# Shaping a nanobody against a FeoA protein

A phenylalanine sits in a loop near the N terminus of the target, a FeoA family protein from Aminobacterium. The starting nanobody gathers side chains from CDR1, CDR3 and its framework around that ring.

Target sequence: MMPLSFVREGAVVKVENLAGGMSFRKRMAELGLLPGSVFTVLRTGGGPFLLKIGETRLALGQGVGNRIFVREI

Starting nanobody: EVQLVESGGGLVQAGGSLRLFCAASGFTYRTLVTAWLRQAPGKRREWVALIESDGTTRYAKSVKDRFTISRDNAKNTVSLQMNSLKPEDTAIYFCAKGDSYRGKFYISWGQGTQVTVSS

Backbone model:
């Protein structure tokens, strides 16, 4: 289990927990990031975090990755 | 490039304490997060603790209330106080640092320091 910020590029991960208040968790859920969500980490360095969920690409702010805890699958 | 060096590892008896240090050298701009991770033999690397730029700390459930992460900005170090150590805490401990530089996020890893807890 690991903060998203420290996950290698190319990893397929599953969300285990969101460490934040209700507002943060609601915003993440609206983007499809809930416990149980599976996505591929496309980029972690040189810009925002870039994720792939199904056919959709999602960009997240750099500070957000410290509050999303994932497990590599 | 940021270089990270861990120190303070060693052999300790169960119930004992150790304090790990992570010293950063080289050019750094803005640290967003510093973390400790560990890897036991035959297991995947797991997260232990982190400290964010605003001082917020978070801990893995297995170490909560036994370990404390701290930051000394004057010395550019982060430490991990490990109390009530158990044989299950035996691992190589790594520090990792996420920095922002010109709007880009960069991750640096240390080489690791061995912690061995005997029964």
């Amino acid at each position: 289990m690991m903060p998203l910020s420290f996950v290698r590029e190319g990893a397929v991960v599953k969300v285990e927990n969101l460490a934040g208040g209700m507002s943060f968790r609601k915003r993440m859920a609206e983007l499809g990031l809930l416990p149980g969500s599976v996505f591929t980490v496309l980029r972690t360095g040189g810009g925002p975090f870039l994720l792939k969920i199904g056919e959709t690409r999602l960009a997240l702010g750099q500070g957000v990755g410290n509050r999303i805890f994932v497990r590599e699958i | 490039e940021v270089q990270l060096v861990e120190s303070g590892g060693g052999l300790v008896q169960a119930g004992g304490s150790l304090r790990l240090f992570c010293a950063a050298s080289g050019f750094t701009y803005r640290t967003l997060v510093t973390a400790w991770l560990r890897q036991a033999p035959g297991k995947r690397r797991e997260w232990v603790a982190l400290i964010e730029s605003d001082g917020t700390t978070r801990y893995a459930k297995s170490v909560k209330d036994r370990f404390t992460i701290s930051r000394d900005n004057a010395k550019n170090t982060v430490s991990l106080q490990m109390n009530s150590l158990k044989p299950e805490d035996t691992a190589i401990y790594f520090c990792a640092k996420g920095d922002s530089y010109r709007g880009k996020f960069y991750i640096s890893w240390g080489q690791g320091t061995q912690v061995t807890v005997s029964s």

Structures and outcomes are computed, not measured, with each change judged by how a prediction model scores the interface. Every step starts from the best design so far, the baseline. Numbering runs sequentially along each chain, and residues are the nanobody's unless marked as the target's.

## K97L + F105P

What do leucine and proline do in CDR3?

The modelled interaction gets much weaker, with no reliable pose. Lys97 has no steady contact, but Phe105 rests on target Ser5, Phe49 and Gln62 and makes a backbone hydrogen bond with target Gly46. Proline lacks both the aromatic ring and a backbone NH, making it the likelier cause.

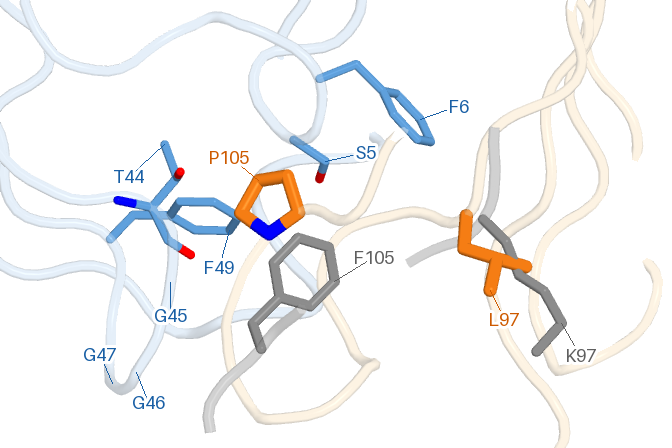
K97L + F105P on the earlier pose near target Ser5, Gly46 and Phe49, with old side chains gray, new ones orange and target residues blue. Only one of the repeated predictions is pictured each time, with dashes for its possible hydrogen bonds; the text counts only contacts that most of the models share.

## G103L + K104T

How do leucine and threonine fare just before Phe105?

They are far inferior by the score, and the nanobody's placement becomes uncertain. In the baseline, Gly103 grazes target Gln62 and Lys104 lies against target Gly46. The loop may need glycine's flexibility.

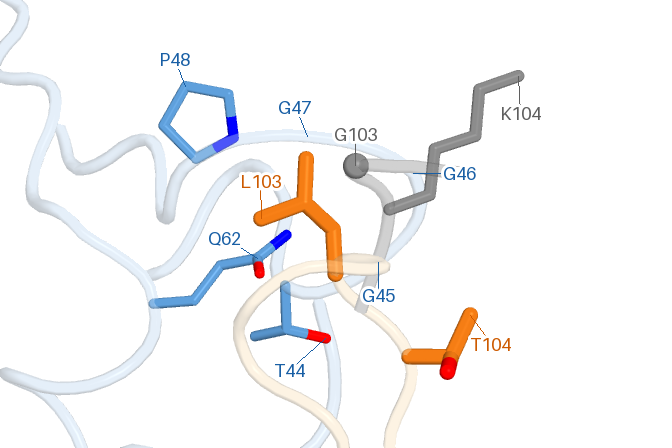
G103L + K104T on the earlier pose, near target Gly46 and Gln62.

## F105Y + I107Q

What happens when two CDR3 side chains gain polar groups?

The modelled interaction gets stronger, and both swaps enter the baseline. Tyr105 keeps the packing against target Ser5, Phe49 and Gln62, while Gln107, like isoleucine, leans on target Phe6. Each adds a hydrogen bond to the backbone of target Ser5, probably satisfying polar groups that the loop leaves exposed.

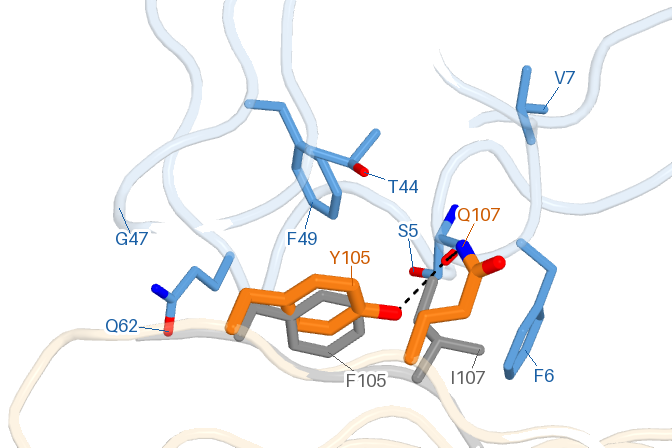
F105Y + I107Q beside target Ser5, Phe6, Phe49 and Gln62.

## A96L + G103Y

What comes of enlarging two small CDR3 residues?

The result is far inferior by the score and has no dependable pose. Ala96 sits against target Phe6, and the baseline's Gly103 backbone now hydrogen-bonds to target Gln62. Either larger side chain could crowd these close approaches.

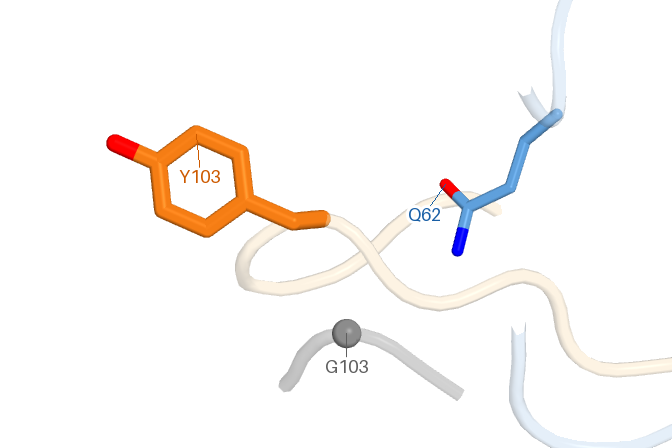
G103Y beside target Gln62.

## G98A + Q107F

How does CDR3 respond to an added methyl group and an aromatic ring?

The modelled interaction weakens sharply, leaving the pose unresolved. Gly98 only brushes target Phe6, whereas Gln107 packs against it and bonds to the target's Ser5 backbone. A phenylalanine side chain cannot make that bond, though alanine may also disturb the loop.

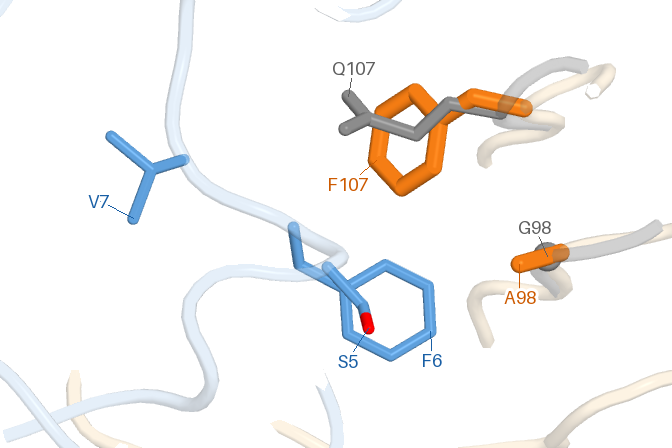
G98A + Q107F on the earlier pose, near target Ser5, Phe6 and Val7.

## L32I + R58L

What follows from reshaping a CDR1 leucine and removing a CDR2 charge?

This pair is superior by the score and is carried forward. Ile32 meets target Gln62 as leucine does. Leu58 preserves arginine's packing against target Ala19 and Phe69 without placing a positive charge near target Arg67. Relief of repulsion is a plausible reason, although neither swap is tested alone.

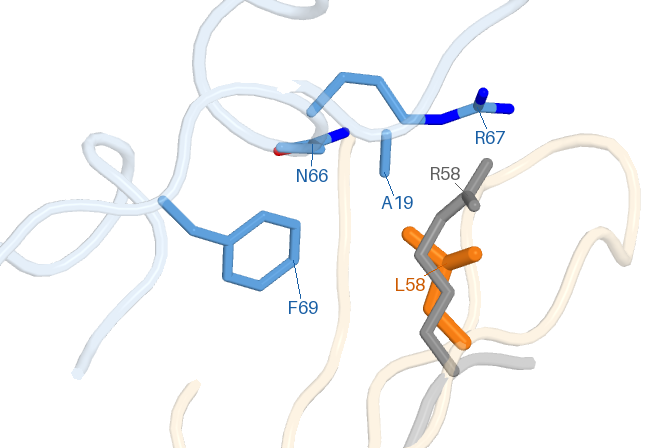
R58L among target Ala19, Arg67 and Phe69.

## Y105F + Q107I

What if these CDR3 positions return to their starting residues?

The modelled interaction becomes far weaker. Both keep their packing, but their hydrogen bonds to the target backbone at Ser5 and Val7 vanish, suggesting that those bonds matter. Ile32 also loses target Gln62, and Trp109 loses target Met2.

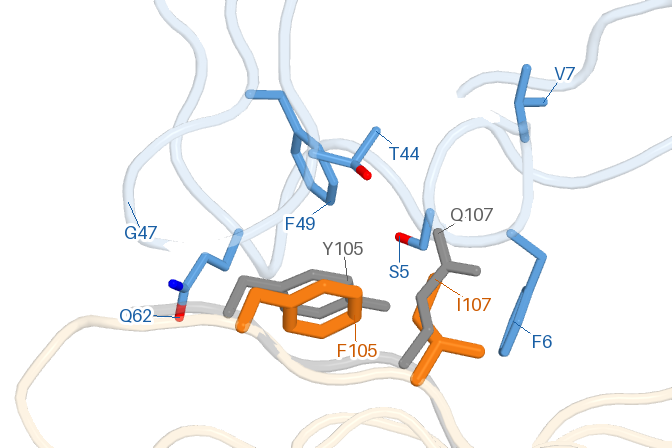
Y105F + Q107I beside target Ser5, Phe6, Val7 and Phe49.

## L58R + Q107V

How do arginine in CDR2 and valine in CDR3 compare with the baseline?

By the score, they are greatly inferior. Arg58 again brings its charge near target Arg67. Val107 touches target Phe6 but lacks glutamine's bonds to the neighbouring backbone, and Trp109 parts from target Met2. Both swaps may contribute.

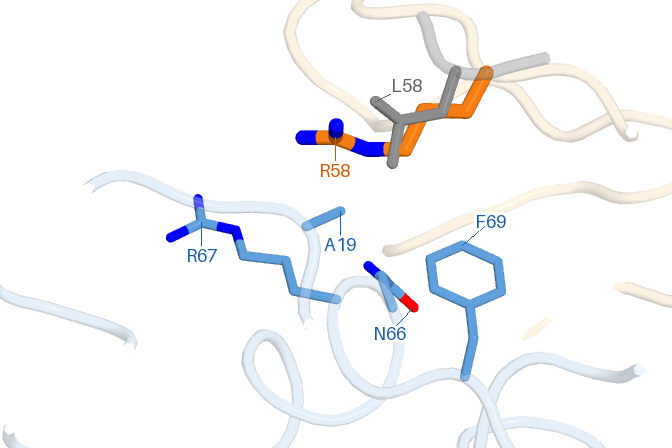
L58R near target Ala19, Arg67 and Phe69.

## L50I + G98E

What does a CDR2 isoleucine do alongside an acidic CDR3 residue?

The modelled interaction gets weaker. Ile50 keeps target Pro3 and adds target Phe69, while Glu98 presses on target Phe6. Other contacts appear, but Ser100 and Gly103 lose their hydrogen bonds to target Gln62, and Leu58 leaves target Phe69. Those losses, or a carboxylate against a nonpolar ring, may outweigh the gains.

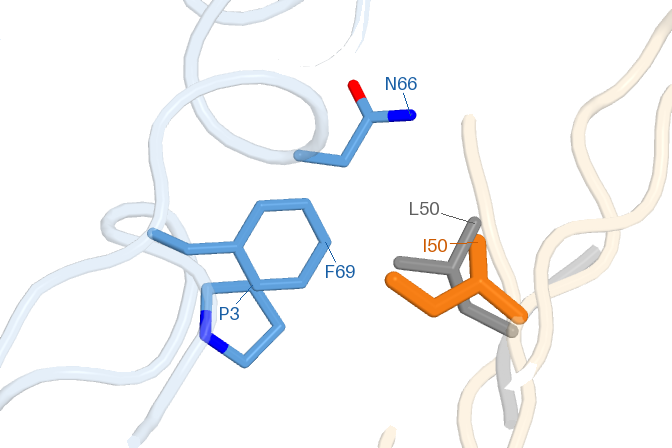
L50I near target Pro3, Asn66 and Phe69.

## G98L + Q107V

Where do two aliphatic swaps in CDR3 lead?

They give a design that is inferior by the score. Both side chains contact target Phe6, but the bonds from position 107 to target Ser5 and Val7 disappear, as does Glu52's bond to target Asn66. Extra nonpolar contact apparently cannot make up the difference.

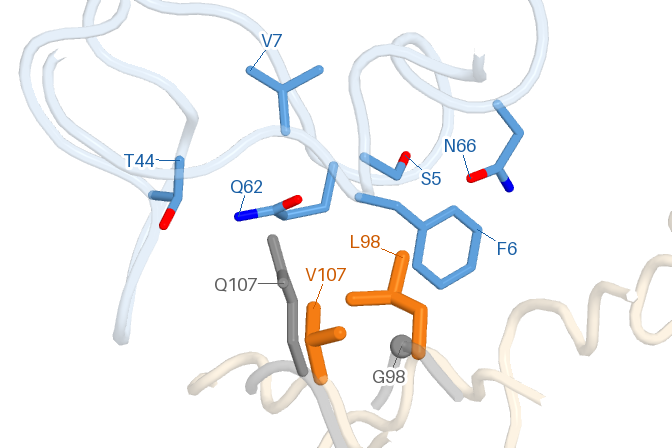
G98L + Q107V around target Ser5, Phe6 and Val7.

## G98R + Q107L

What about arginine and leucine at the same positions?

The modelled interaction is essentially unchanged, so the baseline stays. Leu107 keeps target Phe6 but forfeits glutamine's hydrogen bonds, and Ser100 and Gly103 release target Gln62. Arg98, however, reaches target Phe49 and bonds to the target's Ser5 backbone, Thr44 and Gln62. Its long, polar side chain seems to replace what is lost.

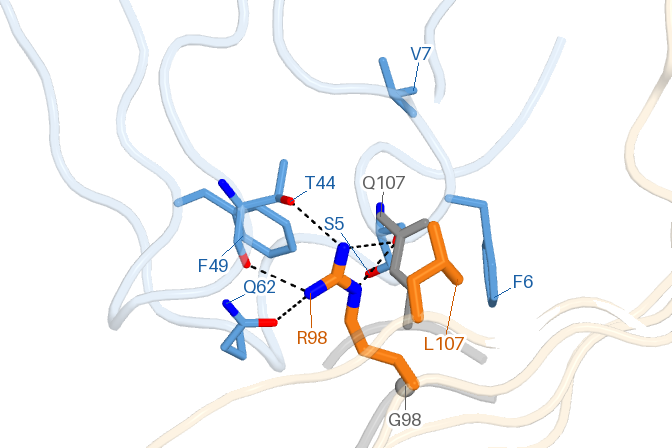
G98R + Q107L near target Ser5, Phe6, Thr44 and Gln62.

## V33Q + K104L

What if CDR1 gains an amide while CDR3 loses a charge?

The variant is far inferior by the score and cannot be placed with confidence. Val33 nestles against target Phe6 and Asn66, while Lys104 merely skims the target's Gly45 to Gly47 loop and Gln62. Glutamine may suit the spot beside the ring poorly, but either swap could be responsible.

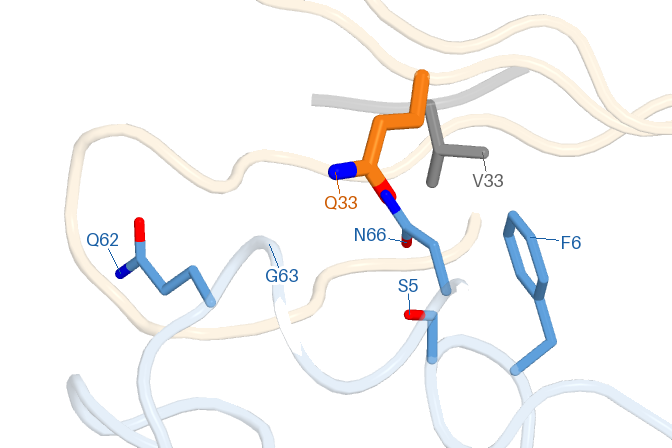
V33Q on the earlier pose, near target Phe6 and Asn66.

## V33L + L58R

What does leucine in CDR1 bring when paired with arginine in CDR2?

The pair is inferior by the score. Leu33 retains valine's contacts with target Phe6 and Asn66 and adds target Ser5, but Arg58 sits near the like charge of target Arg67, and Trp109 loses target Met2. Repulsion could explain the decline, leaving leucine's own effect unknown.

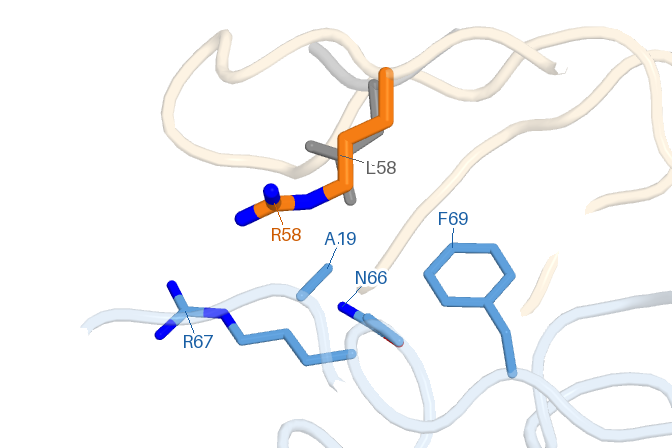
L58R beside target Ala19, Arg67 and Phe69.

## G103H + K104N

How do histidine and asparagine behave in the middle of CDR3?

A much weaker modelled interaction results, without a trustworthy pose. Histidine replaces the glycine whose backbone bonds to target Gln62, and asparagine replaces a lightly engaged lysine. Every replacement of Gly103 so far accompanies a large decline, suggesting a need for glycine, though Lys104 swaps share that pattern.

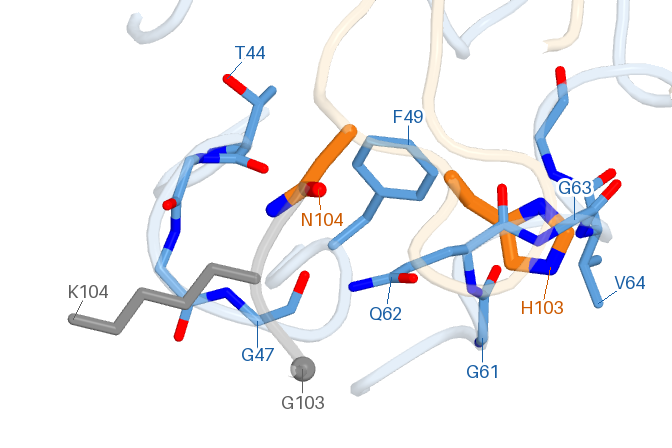
G103H + K104N on the earlier pose, near target Gly45, Gly46, Gly47 and Gln62.

## V33I + S53G

What comes of isoleucine in CDR1 and glycine in CDR2?

The modelled interaction gets stronger, and both swaps join the baseline. Ile33 keeps target Phe6 and Asn66 and extends to target Pro3, while the Ile32 backbone gains a hydrogen bond to target Asn66. Leu50 gives up target Pro3, and Trp109 target Met2. Position 53 has no steady contact before or after, so fuller packing by isoleucine is the likelier explanation, though glycine could help indirectly.

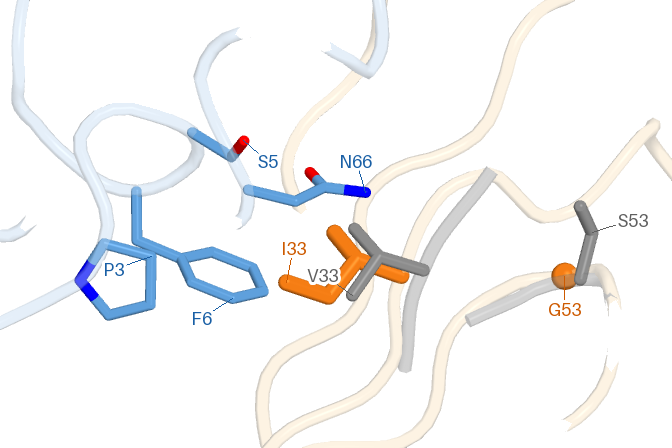
V33I + S53G, shown with target Pro3, Phe6 and Asn66.

## L58R + S100R

How does the design respond to an arginine in each of CDR2 and CDR3?

It is inferior by the score, and the baseline stands. Leu58 lies against target Arg67 and Phe69, whereas Arg58 packs only against target Ala19 and puts its charge near target Arg67. Arg100 keeps serine's hydrogen bond to target Gln62 and adds packing there, so position 58 is the more probable cause.

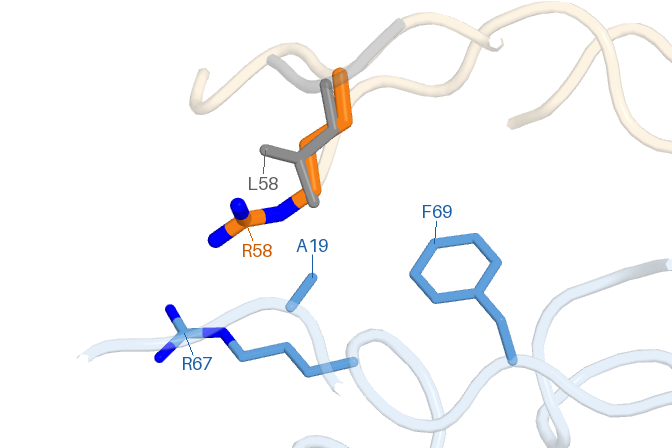
L58R among target Ala19, Arg67 and Phe69.

## L32I + V33I + S53G + R58L + F105Y + I107Q

Which design comes out on top?

The nanobody with these six swaps is far superior to the start by the score, and its interface is confidently predicted.

Final nanobody: EVQLVESGGGLVQAGGSLRLFCAASGFTYRTIITAWLRQAPGKRREWVALIEGDGTTLYAKSVKDRFTISRDNAKNTVSLQMNSLKPEDTAIYFCAKGDSYRGKYYQSWGQGTQVTVSS

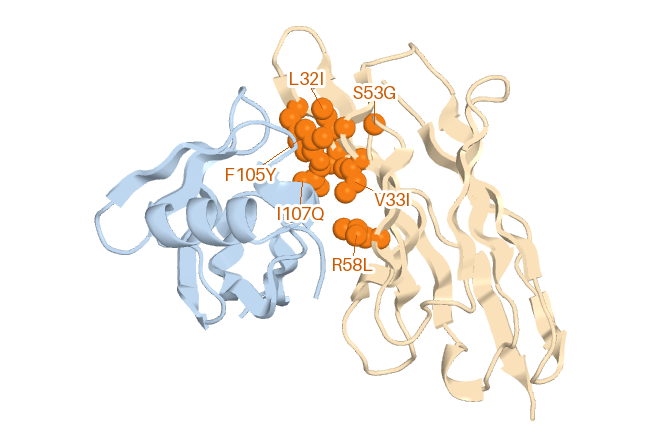
The final complex, with the target pale blue, the nanobody pale orange and side chains that differ from the start as orange spheres.

What does this target want from a binder?

The predictions favor a snug enclosure for target Phe6, formed by Ile33, Ala35, Ala96, Gln107 and Trp109. Nonpolar Leu37, Trp47, Leu50 and Leu58 cover the patch made by target Met2, Pro3 and Phe69.

They also favor side chains that both pack and hydrogen-bond, with Tyr105 and Gln107 reaching the backbone around target Phe6. Ser100 and Gly103 bond to target Gln62, and acidic Glu52 engages target Asn66 and Arg67.

Since swaps come in pairs, individual preferences remain inferences. Even so, the predictions argue against a positive charge at 58, bulk at 96, proline at 105 and changes to Gly103 or Lys104. They favor keeping position 33 nonpolar, and keeping a hydrogen-bonding side chain at 107 unless another residue supplies similar bonds.